Scientist: The target is a DUF937 domain-containing protein from Acetobacter: MSEFFQNILGKVGSVLGVDAQNAIQQQVQTWLQPQNVQALLDKADQAGLGDKVRSWVSQSGNLPVTPDEIHDILGSGAVHDLVERTGLPADSVLSALAHFLPAAVNAKTPDGVLPATPEKSA

The starting nanobody, numbered sequentially along its chain, is: QVQLVESGGGLAKPGGSLRLSCVATGTFSNYNGMGWYRQAPGKDRELVAEIYRNGIPYYADSVKGRFTISRDDAKNAVYLQMSDLKSEDTAVYYCNIEVPGDPSSPFDSDKYWGQGTRVTVSS

Structure prediction before any mutation:
């Protein structure tokens, strides 16, 4: 169990219940597995937000993201999965993800490098 | 295949109201959500509102407090009650249903669209 994810969820978890925290953590861990990371970057580039997502990998600061921008990056299907699993208002899910996703990506890339995938970029 | 038929668009004055309707027909076993997108001339299609399968709605900031999405499961219909209309709301409004795609990808889904209904808000 990742202490980094628990610490991030702890700060947002004062607004969310434990079951919702676990669902968000599990979903974000899935999105950040090597086989899925390139698809996330592709979605961010399609939304015009690729520079923000790439900043989360860097060892400098993370560029902030809004709930609407998170929705643009993830798309309705990914947001629906969390809304359905948590039963929370969509605004609450998206606000939590606006804090969680940048921090989770940064924590999973301590060397400033995304996990390698078997497919080339571009 | 899912087919979507929109109605209720038209001309409104600023501050006025319109109610959009969309009926979904065809075969699908599950869906992520139903909702409305809009596209103004020269702009990309943008999400306006959606209602997820569990009944939870989402609204874009530009329409919060003015628009209400609702669903009638017996008719497979989704509605958008638009109030306090502004000239910025002028667009073609598209009904949308999103269904899960390939389960091996967490971001994969299929979107089905209606042909659109035009809303014009002008004085």
């Amino acid at each position: 169990m990742s202490e980094f994810f628990q610490n991030i969820l702890g700060k947002v978890g004062s607004v969310l219940g434990v079951d919702a925290q676990n669902a968000i953590q599990q979903q974000v861990q899935t999105w950040l597995q090597p086989q899925n990371v390139q698809a996330l970057l592709d979605k961010a580039d399609q939304a015009g937000l690729g520079d923000k997502v790439r900043s989360w990998v860097s060892q400098s600061g993370n560029l902030p993201v809004t709930p609407d921008e998170i929705h643009d990056i993830l798309g309705s299907g990914a947001v629906h999965d969390l809304v359905e699993r948590t039963g929370l208002p969509a605004d609450s899910v998206l606000s939590a993800l606006a804090h969680f996703l940048p921090a989770a990506v940064n924590a999973k890339t301590p060397d400033g490098v995304l996990p390698a995938t078997p497919e080339k970029s571009a | 295949q899912v087919q979507l038929v929109e109605s209720g668009g038209g001309l409104a004055k600023p501050g006025g109201s319109l109610r959009l309707s969309c009926v979904a027909t065809g075969t699908f076993s599950n869906y992520n959500g139903m909702g409305w997108y809009r596209q103004a001339p020269g702009k990309d299609r943008e999400l306006v509102a959606e209602i997820y399968r569990n009944g939870i709605p989402y609204y874009a900031d530009s329409v919060k407090g003015r628009f209400t999405i609702s669903r009638d499961d017996a008719k497979n219909a989704v509605y958008l009650q638009m109030s306090d209309l502004k000239s910025e709301d002028t667009a073609v409004y598209y009904c949308n249903i999103e269904v899960p795609g390939d389960p091996s990808s967490p971001f994969d889904s299929d979107k089905y669209w209606g042909q659109g209904t035009r809303v014009t808000v002008s004085s």

Colleague: The structures and binding changes here all come from computation, not measurement.

Scientist: The first step is Asn32Leu in the binder's CDR1, where the asparagine rests against the target's Gly77 and His80. What happens?

Colleague: Predicted affinity is essentially unchanged, so Asn32 stays. Leucine touches Gly77 but loses His80.

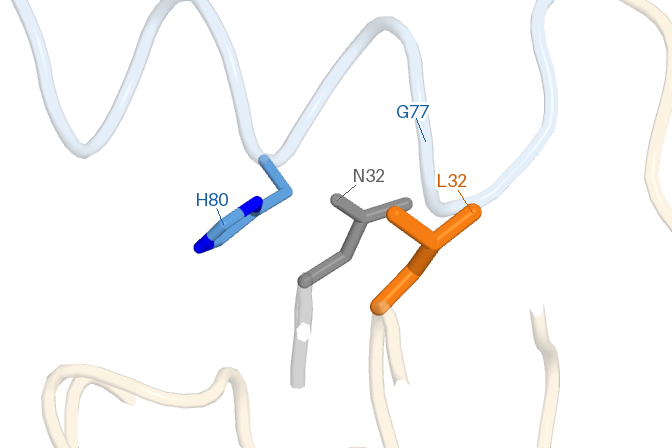
Asn32Leu beside Gly77 and His80, with the old side chain gray, the new one orange and target residues blue. Only one of the repeated predictions is pictured each time, with dashes for its possible hydrogen bonds; the text goes by what most predictions agree on, which may be fewer bonds.

Scientist: What about Ser104Asn + Phe107Asn in CDR3? Ser104 grazes the target's Asn36, while Phe107 lies against Trp31, Ala39 and Leu40.

Colleague: The pair is computed to be unfavorable and is dropped. No reliable placement emerges. Losing a ring from that hydrophobic patch may be responsible, but the effects aren't separated.

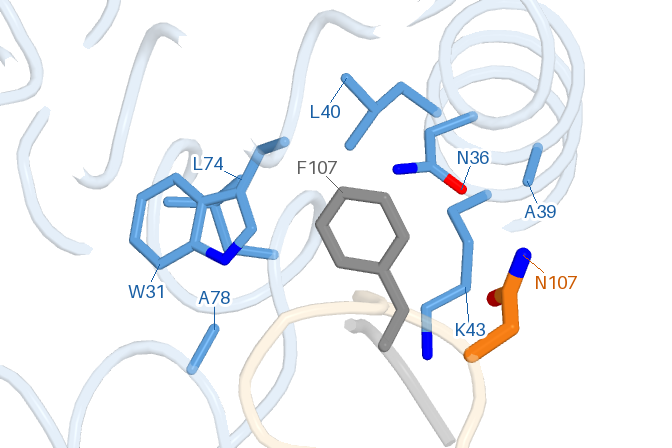
Phe107Asn among target residues including Trp31, Ala39 and Leu40.

Scientist: And Phe107Gln alone, at that same patch?

Colleague: Predicted affinity decreases, again with an uncertain binding arrangement, so Phe107 stays. A polar amide is probably a poor partner for these nonpolar side chains.

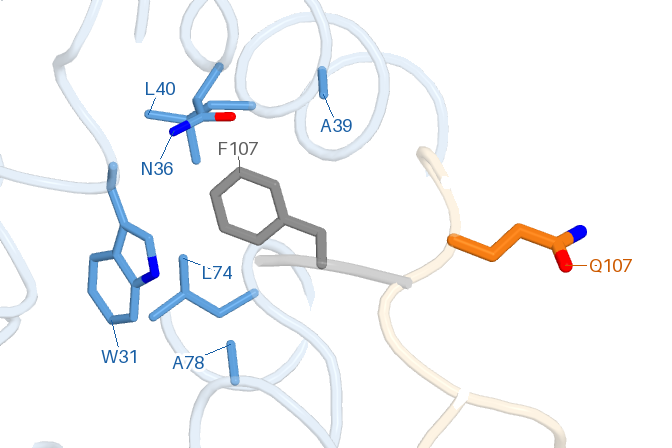
Phe107Gln laid onto the earlier design's pose, near Trp31, Ala39 and Leu40.

Scientist: Next is Ile56Phe + Pro106Gly. Ile56 in CDR2 contacts the target's Val83, Gly87, Leu88 and Pro89; Pro106 in CDR3 contacts Trp31 and Asn36.

Colleague: This is computed to be unfavorable, and neither is kept. The complex can't be modelled with confidence. Phenylalanine might crowd its site, or glycine might loosen CDR3.

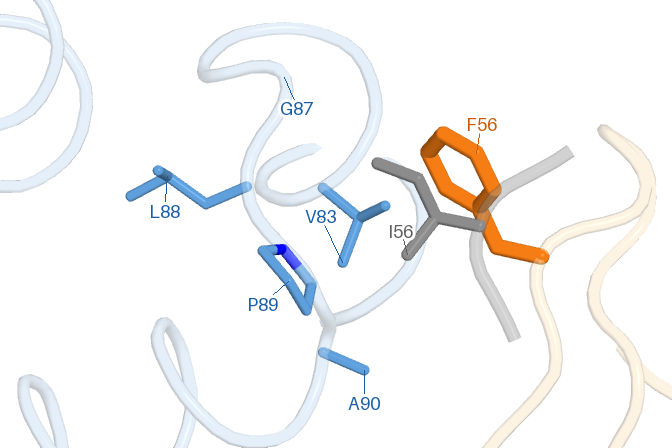
Ile56Phe near Val83, Gly87, Leu88 and Pro89.

Scientist: How does Asn54Met fare? That CDR2 asparagine only brushes the target's Val83 and Glu84.

Colleague: It is computed to be neutral and isn't adopted. Methionine settles against His80, Val83 and Glu84, so extra contact alone needn't help.

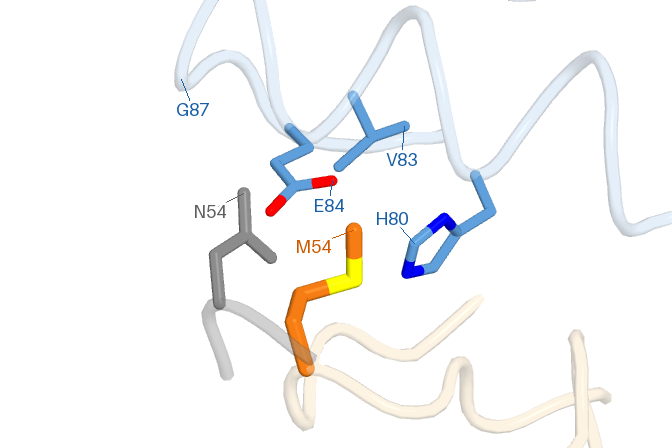
Asn54Met beside His80, Val83 and Glu84.

Scientist: And Pro57Ser, where the CDR2 proline skims the target's Ala90?

Colleague: Predicted affinity holds about level, and the starting design remains the reference. Serine is just as peripheral, although the binder's Arg53 now leans on His80.

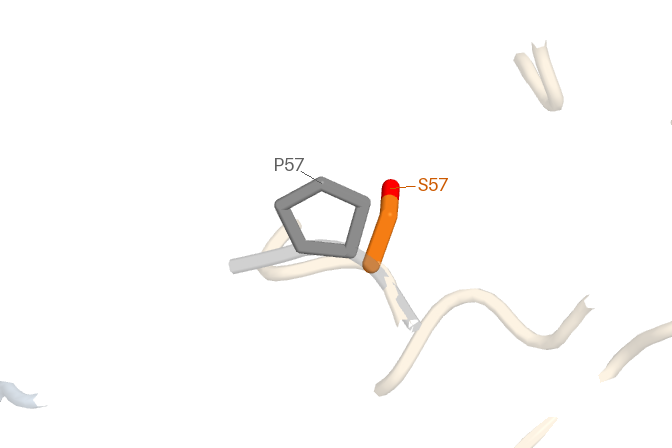
Pro57Ser, with no target residue close enough to draw.

Scientist: Now Arg53Ser + Phe107Trp. Arg53 in CDR2 lightly touches the target's His80 and Glu84, and Phe107 covers Trp31, Ala39 and Leu40.

Colleague: Predicted affinity increases, making this the best design so far. Ser53 hydrogen-bonds to His80. Trp107 keeps the old contacts, adds Asn36, Lys43 and Leu74, and hydrogen-bonds to the Asn36 backbone. Its larger ring and NH donor plausibly suit this helical patch, but either substitution could supply the gain.

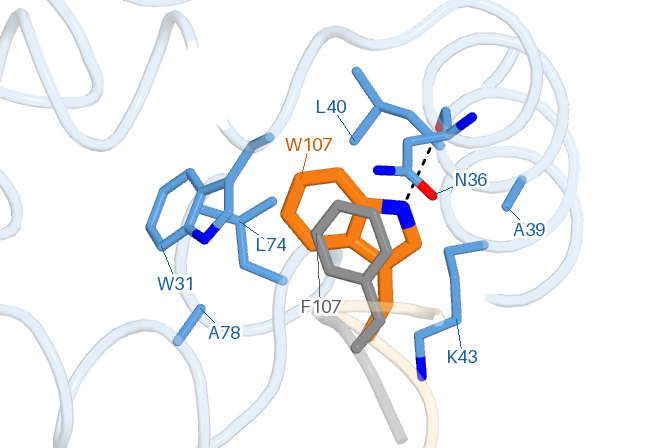
Phe107Trp among Trp31, Asn36, Ala39, Leu40, Lys43 and Leu74.

Scientist: On that design, what does Tyr58Ile do? This CDR2 tyrosine hydrogen-bonds to the target's Asp68 and contacts Ala90 and Leu94.

Colleague: It is computed to be unfavorable, so Tyr58 stays. Isoleucine retains only Leu94, and presumably covers too little of the surface.

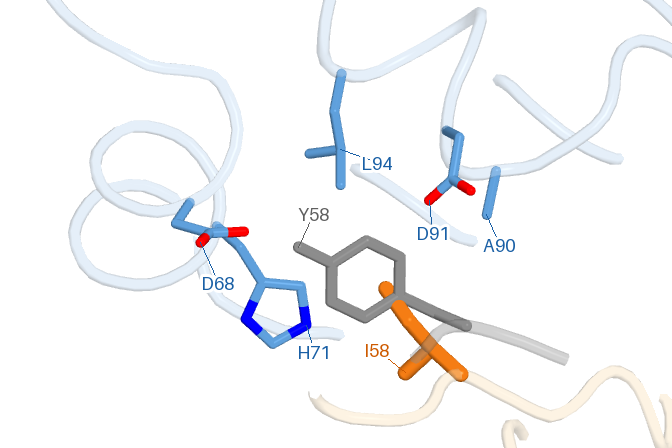
Tyr58Ile near Asp68, Ala90 and Leu94.

Scientist: Then comes Glu98Asp in CDR3. The glutamate lies against the target's Ser76, hydrogen-bonding to it and to the backbone of Ser76 and Gly77.

Colleague: The step is computed to be favorable and is carried forward. Aspartate still touches Ser76 without those hydrogen bonds, while the binder's Asn32 gains contact and a hydrogen bond with His80. Perhaps the shorter side chain lets the neighboring loop settle better.

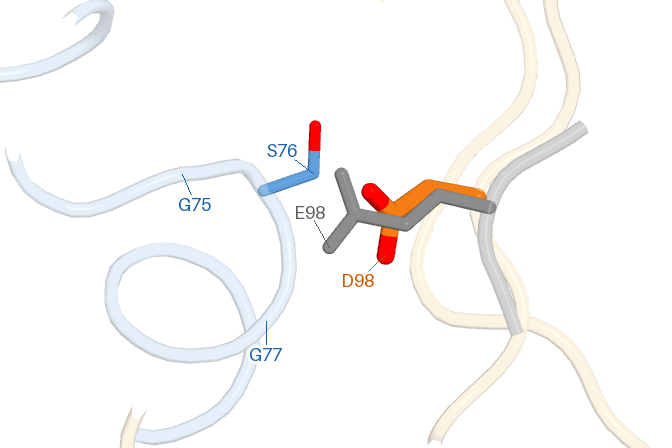
Glu98Asp beside Gly75, Ser76 and Gly77.

Scientist: What about Pro57Glu, at the proline that skims Ala90?

Colleague: Predicted affinity decreases, and proline is retained. Glutamate hardly reaches Ala90 either, and the binder's Tyr52 loses contact with Ser76. Since serine is tolerated, the trouble may be negative charge near the target's Asp91.

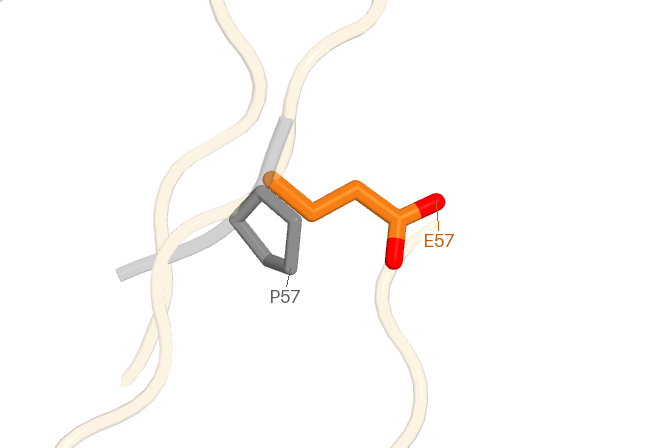
Pro57Glu, with no target residue within drawing range.

Scientist: And Tyr52Trp in CDR2? The tyrosine hydrogen-bonds to the target's His71 and sits against Ser76, Val79 and His80.

Colleague: That is computed to be strongly unfavorable and is discarded. No dependable pose is found. Tryptophan lacks the hydroxyl and may be too bulky here.

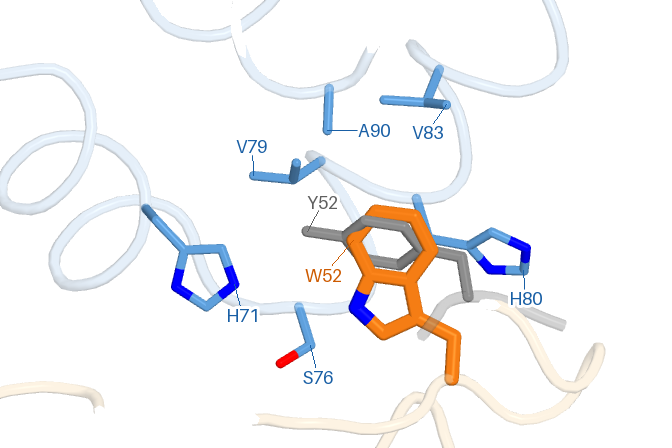
Tyr52Trp among His71, Ser76, Val79 and His80.

Scientist: Next, Tyr58Leu. The tyrosine now touches the target's His71, Ala90, Asp91 and Leu94, and hydrogen-bonds to Asp68.

Colleague: Predicted affinity increases, giving a new best design so far. Leucine holds Ala90, Asp91 and Leu94, so the Asp68 bond appears dispensable. Branching farther from the backbone, it may fit this patch better than isoleucine.

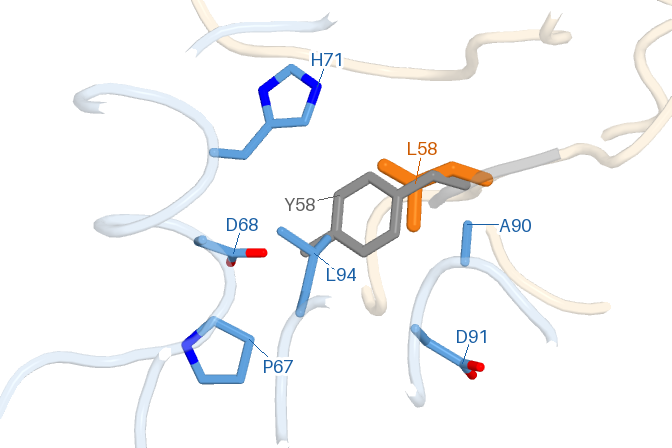
Tyr58Leu near Asp68, His71, Ala90, Asp91 and Leu94.

Scientist: What follows from Leu58Ile + Lys111His? Leu58 has those contacts, and Lys111 in CDR3 just grazes the target's Ser76.

Colleague: Predicted affinity decreases sharply, and both are rejected. The binder's placement becomes uncertain. That fits isoleucine's earlier result, though histidine may contribute.

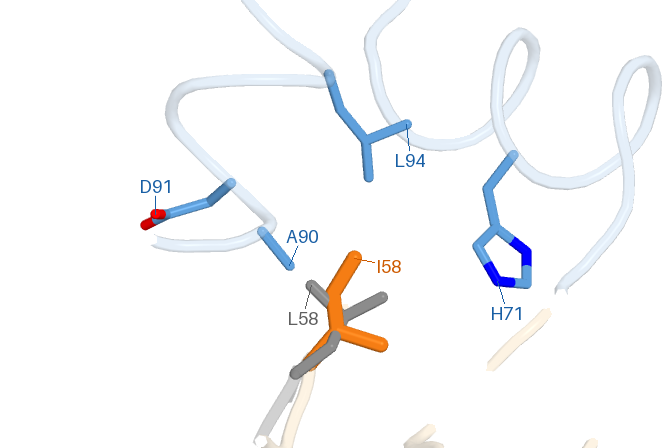
Leu58Ile near His71, Ala90, Asp91 and Leu94.

Scientist: And Asp98Gly, where the aspartate rests on the target's Ser76?

Colleague: It is computed to be very unfavorable, so Asp98 stays. Glycine scarcely meets Ser76, and the binder's Glu50 loses its hydrogen bond to that serine. A short side chain seems to support this polar cluster in a way glycine cannot.

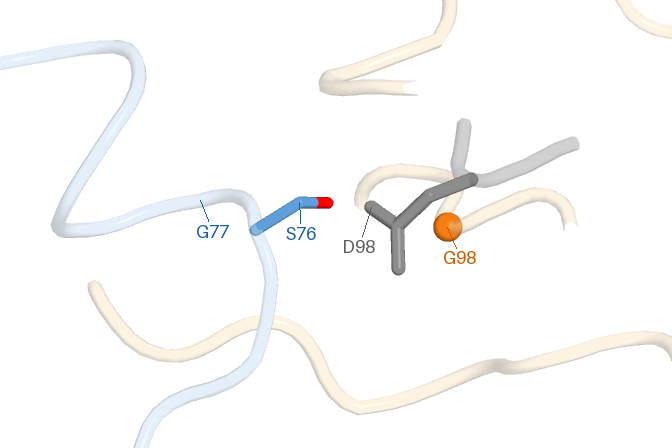
Asp98Gly beside Ser76 and Gly77.

Scientist: Now Asn32Arg + Ser105Gly. Asn32 touches the target's Ser76 and Gly77 and hydrogen-bonds to His80; Ser105 in CDR3 brushes Asn36.

Colleague: There is a large decrease in predicted affinity, and neither is kept. Arg32 contacts Gly77 and His80 and forms a salt bridge with Asp81, while Gly105 makes no lasting contact. The binder's Ile56 gains Gly87, and its Asn54 loses Glu84. The lost His80 hydrogen bond or a more flexible CDR3 might outweigh the salt bridge.

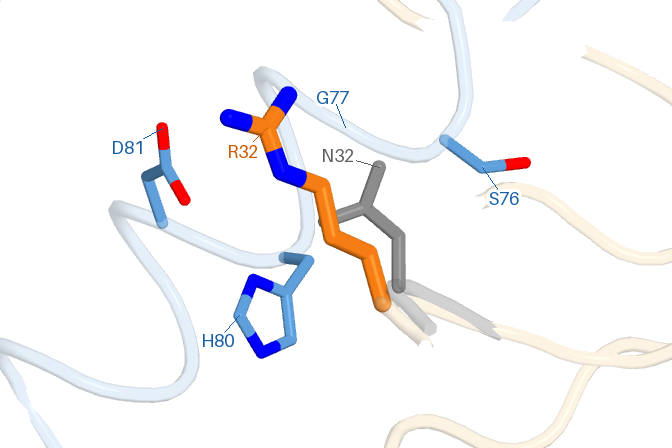
Asn32Arg near Ser76, Gly77, His80 and Asp81.

Scientist: How about Gly33Ala + Ser105Asn? Gly33 in CDR1 has no consistent target contact, and Ser105 brushes Asn36.

Colleague: Together they are computed to be favorable and join the best design so far. Ala33 grazes Ser76, and Asn105 grazes Asn36 and Ala39. The binder's Asn32 loses Ser76, and its Leu58 loses Asp91. These contacts don't explain the gain, and neither substitution can be credited alone.

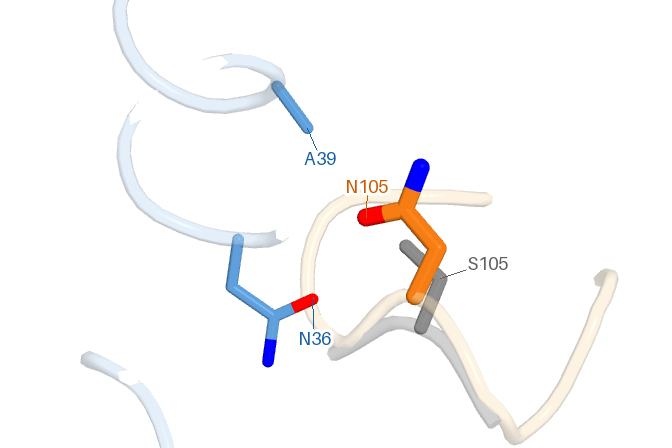
Ser105Asn beside Asn36 and Ala39.

Scientist: And Glu50Tyr + Pro106Leu? Glu50 in CDR2 hydrogen-bonds to the target's His71 and Ser76, and Pro106 lies against Trp31 and Asn36.

Colleague: Predicted affinity decreases steeply, so both are dropped. No trustworthy complex emerges. Tyrosine could disrupt the hydrogen bonds, or leucine could alter the loop's shape.

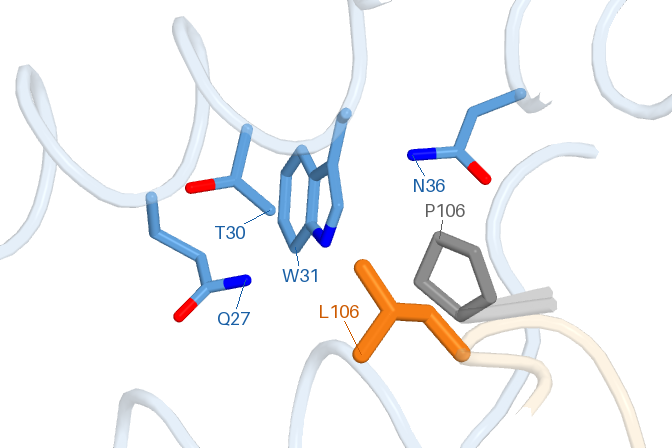
Pro106Leu near Gln27, Thr30, Trp31 and Asn36.

Scientist: Which design is best overall?

Colleague: The one carrying Gly33Ala + Arg53Ser + Tyr58Leu + Glu98Asp + Ser105Asn + Phe107Trp. Its predicted affinity is far above the starting design's, and its interface is modelled with confidence: QVQLVESGGGLAKPGGSLRLSCVATGTFSNYNAMGWYRQAPGKDRELVAEIYSNGIPLYADSVKGRFTISRDDAKNAVYLQMSDLKSEDTAVYYCNIDVPGDPSNPWDSDKYWGQGTRVTVSS

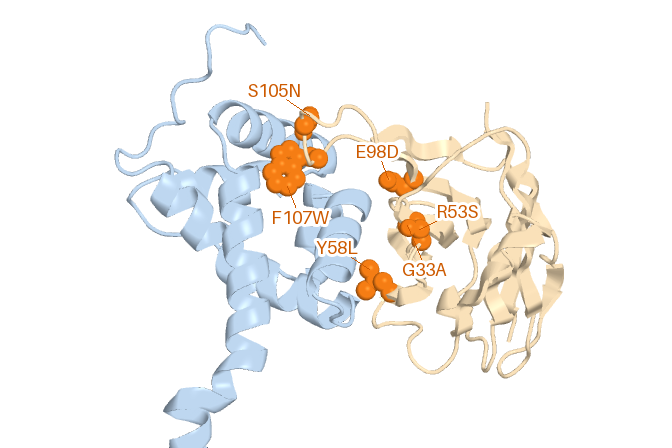
The final complex, with the target pale blue, the binder pale orange and side chains that differ from the start as orange spheres.

Scientist: So what does this target want from a binder?

Colleague: The predictions favor a large aromatic at binder position 107, against the target's Trp31, Ala39, Leu40 and Leu74, with Pro106 alongside. At 58 they favor leucine, against His71, Ala90 and Leu94.

Around the target's Ser76 and His80, they favor fitted polar groups from the binder: Asp98 touching Ser76, Glu50 hydrogen-bonding to His71 and Ser76, and Asn32 and Ser53 hydrogen-bonding to His80. Binder residues Tyr52 and Ile56 cover Val83, and the framework's Lys64 pairs with Asp91. Ala33 and Asn105 are supported only as a pair.

They argue against polar amides at 107, tryptophan at 52, glutamate at 57, isoleucine at 58 and glycine at 98. Replacing Glu50, Ile56 or Pro106 also looks risky, though that evidence comes only from combined substitutions.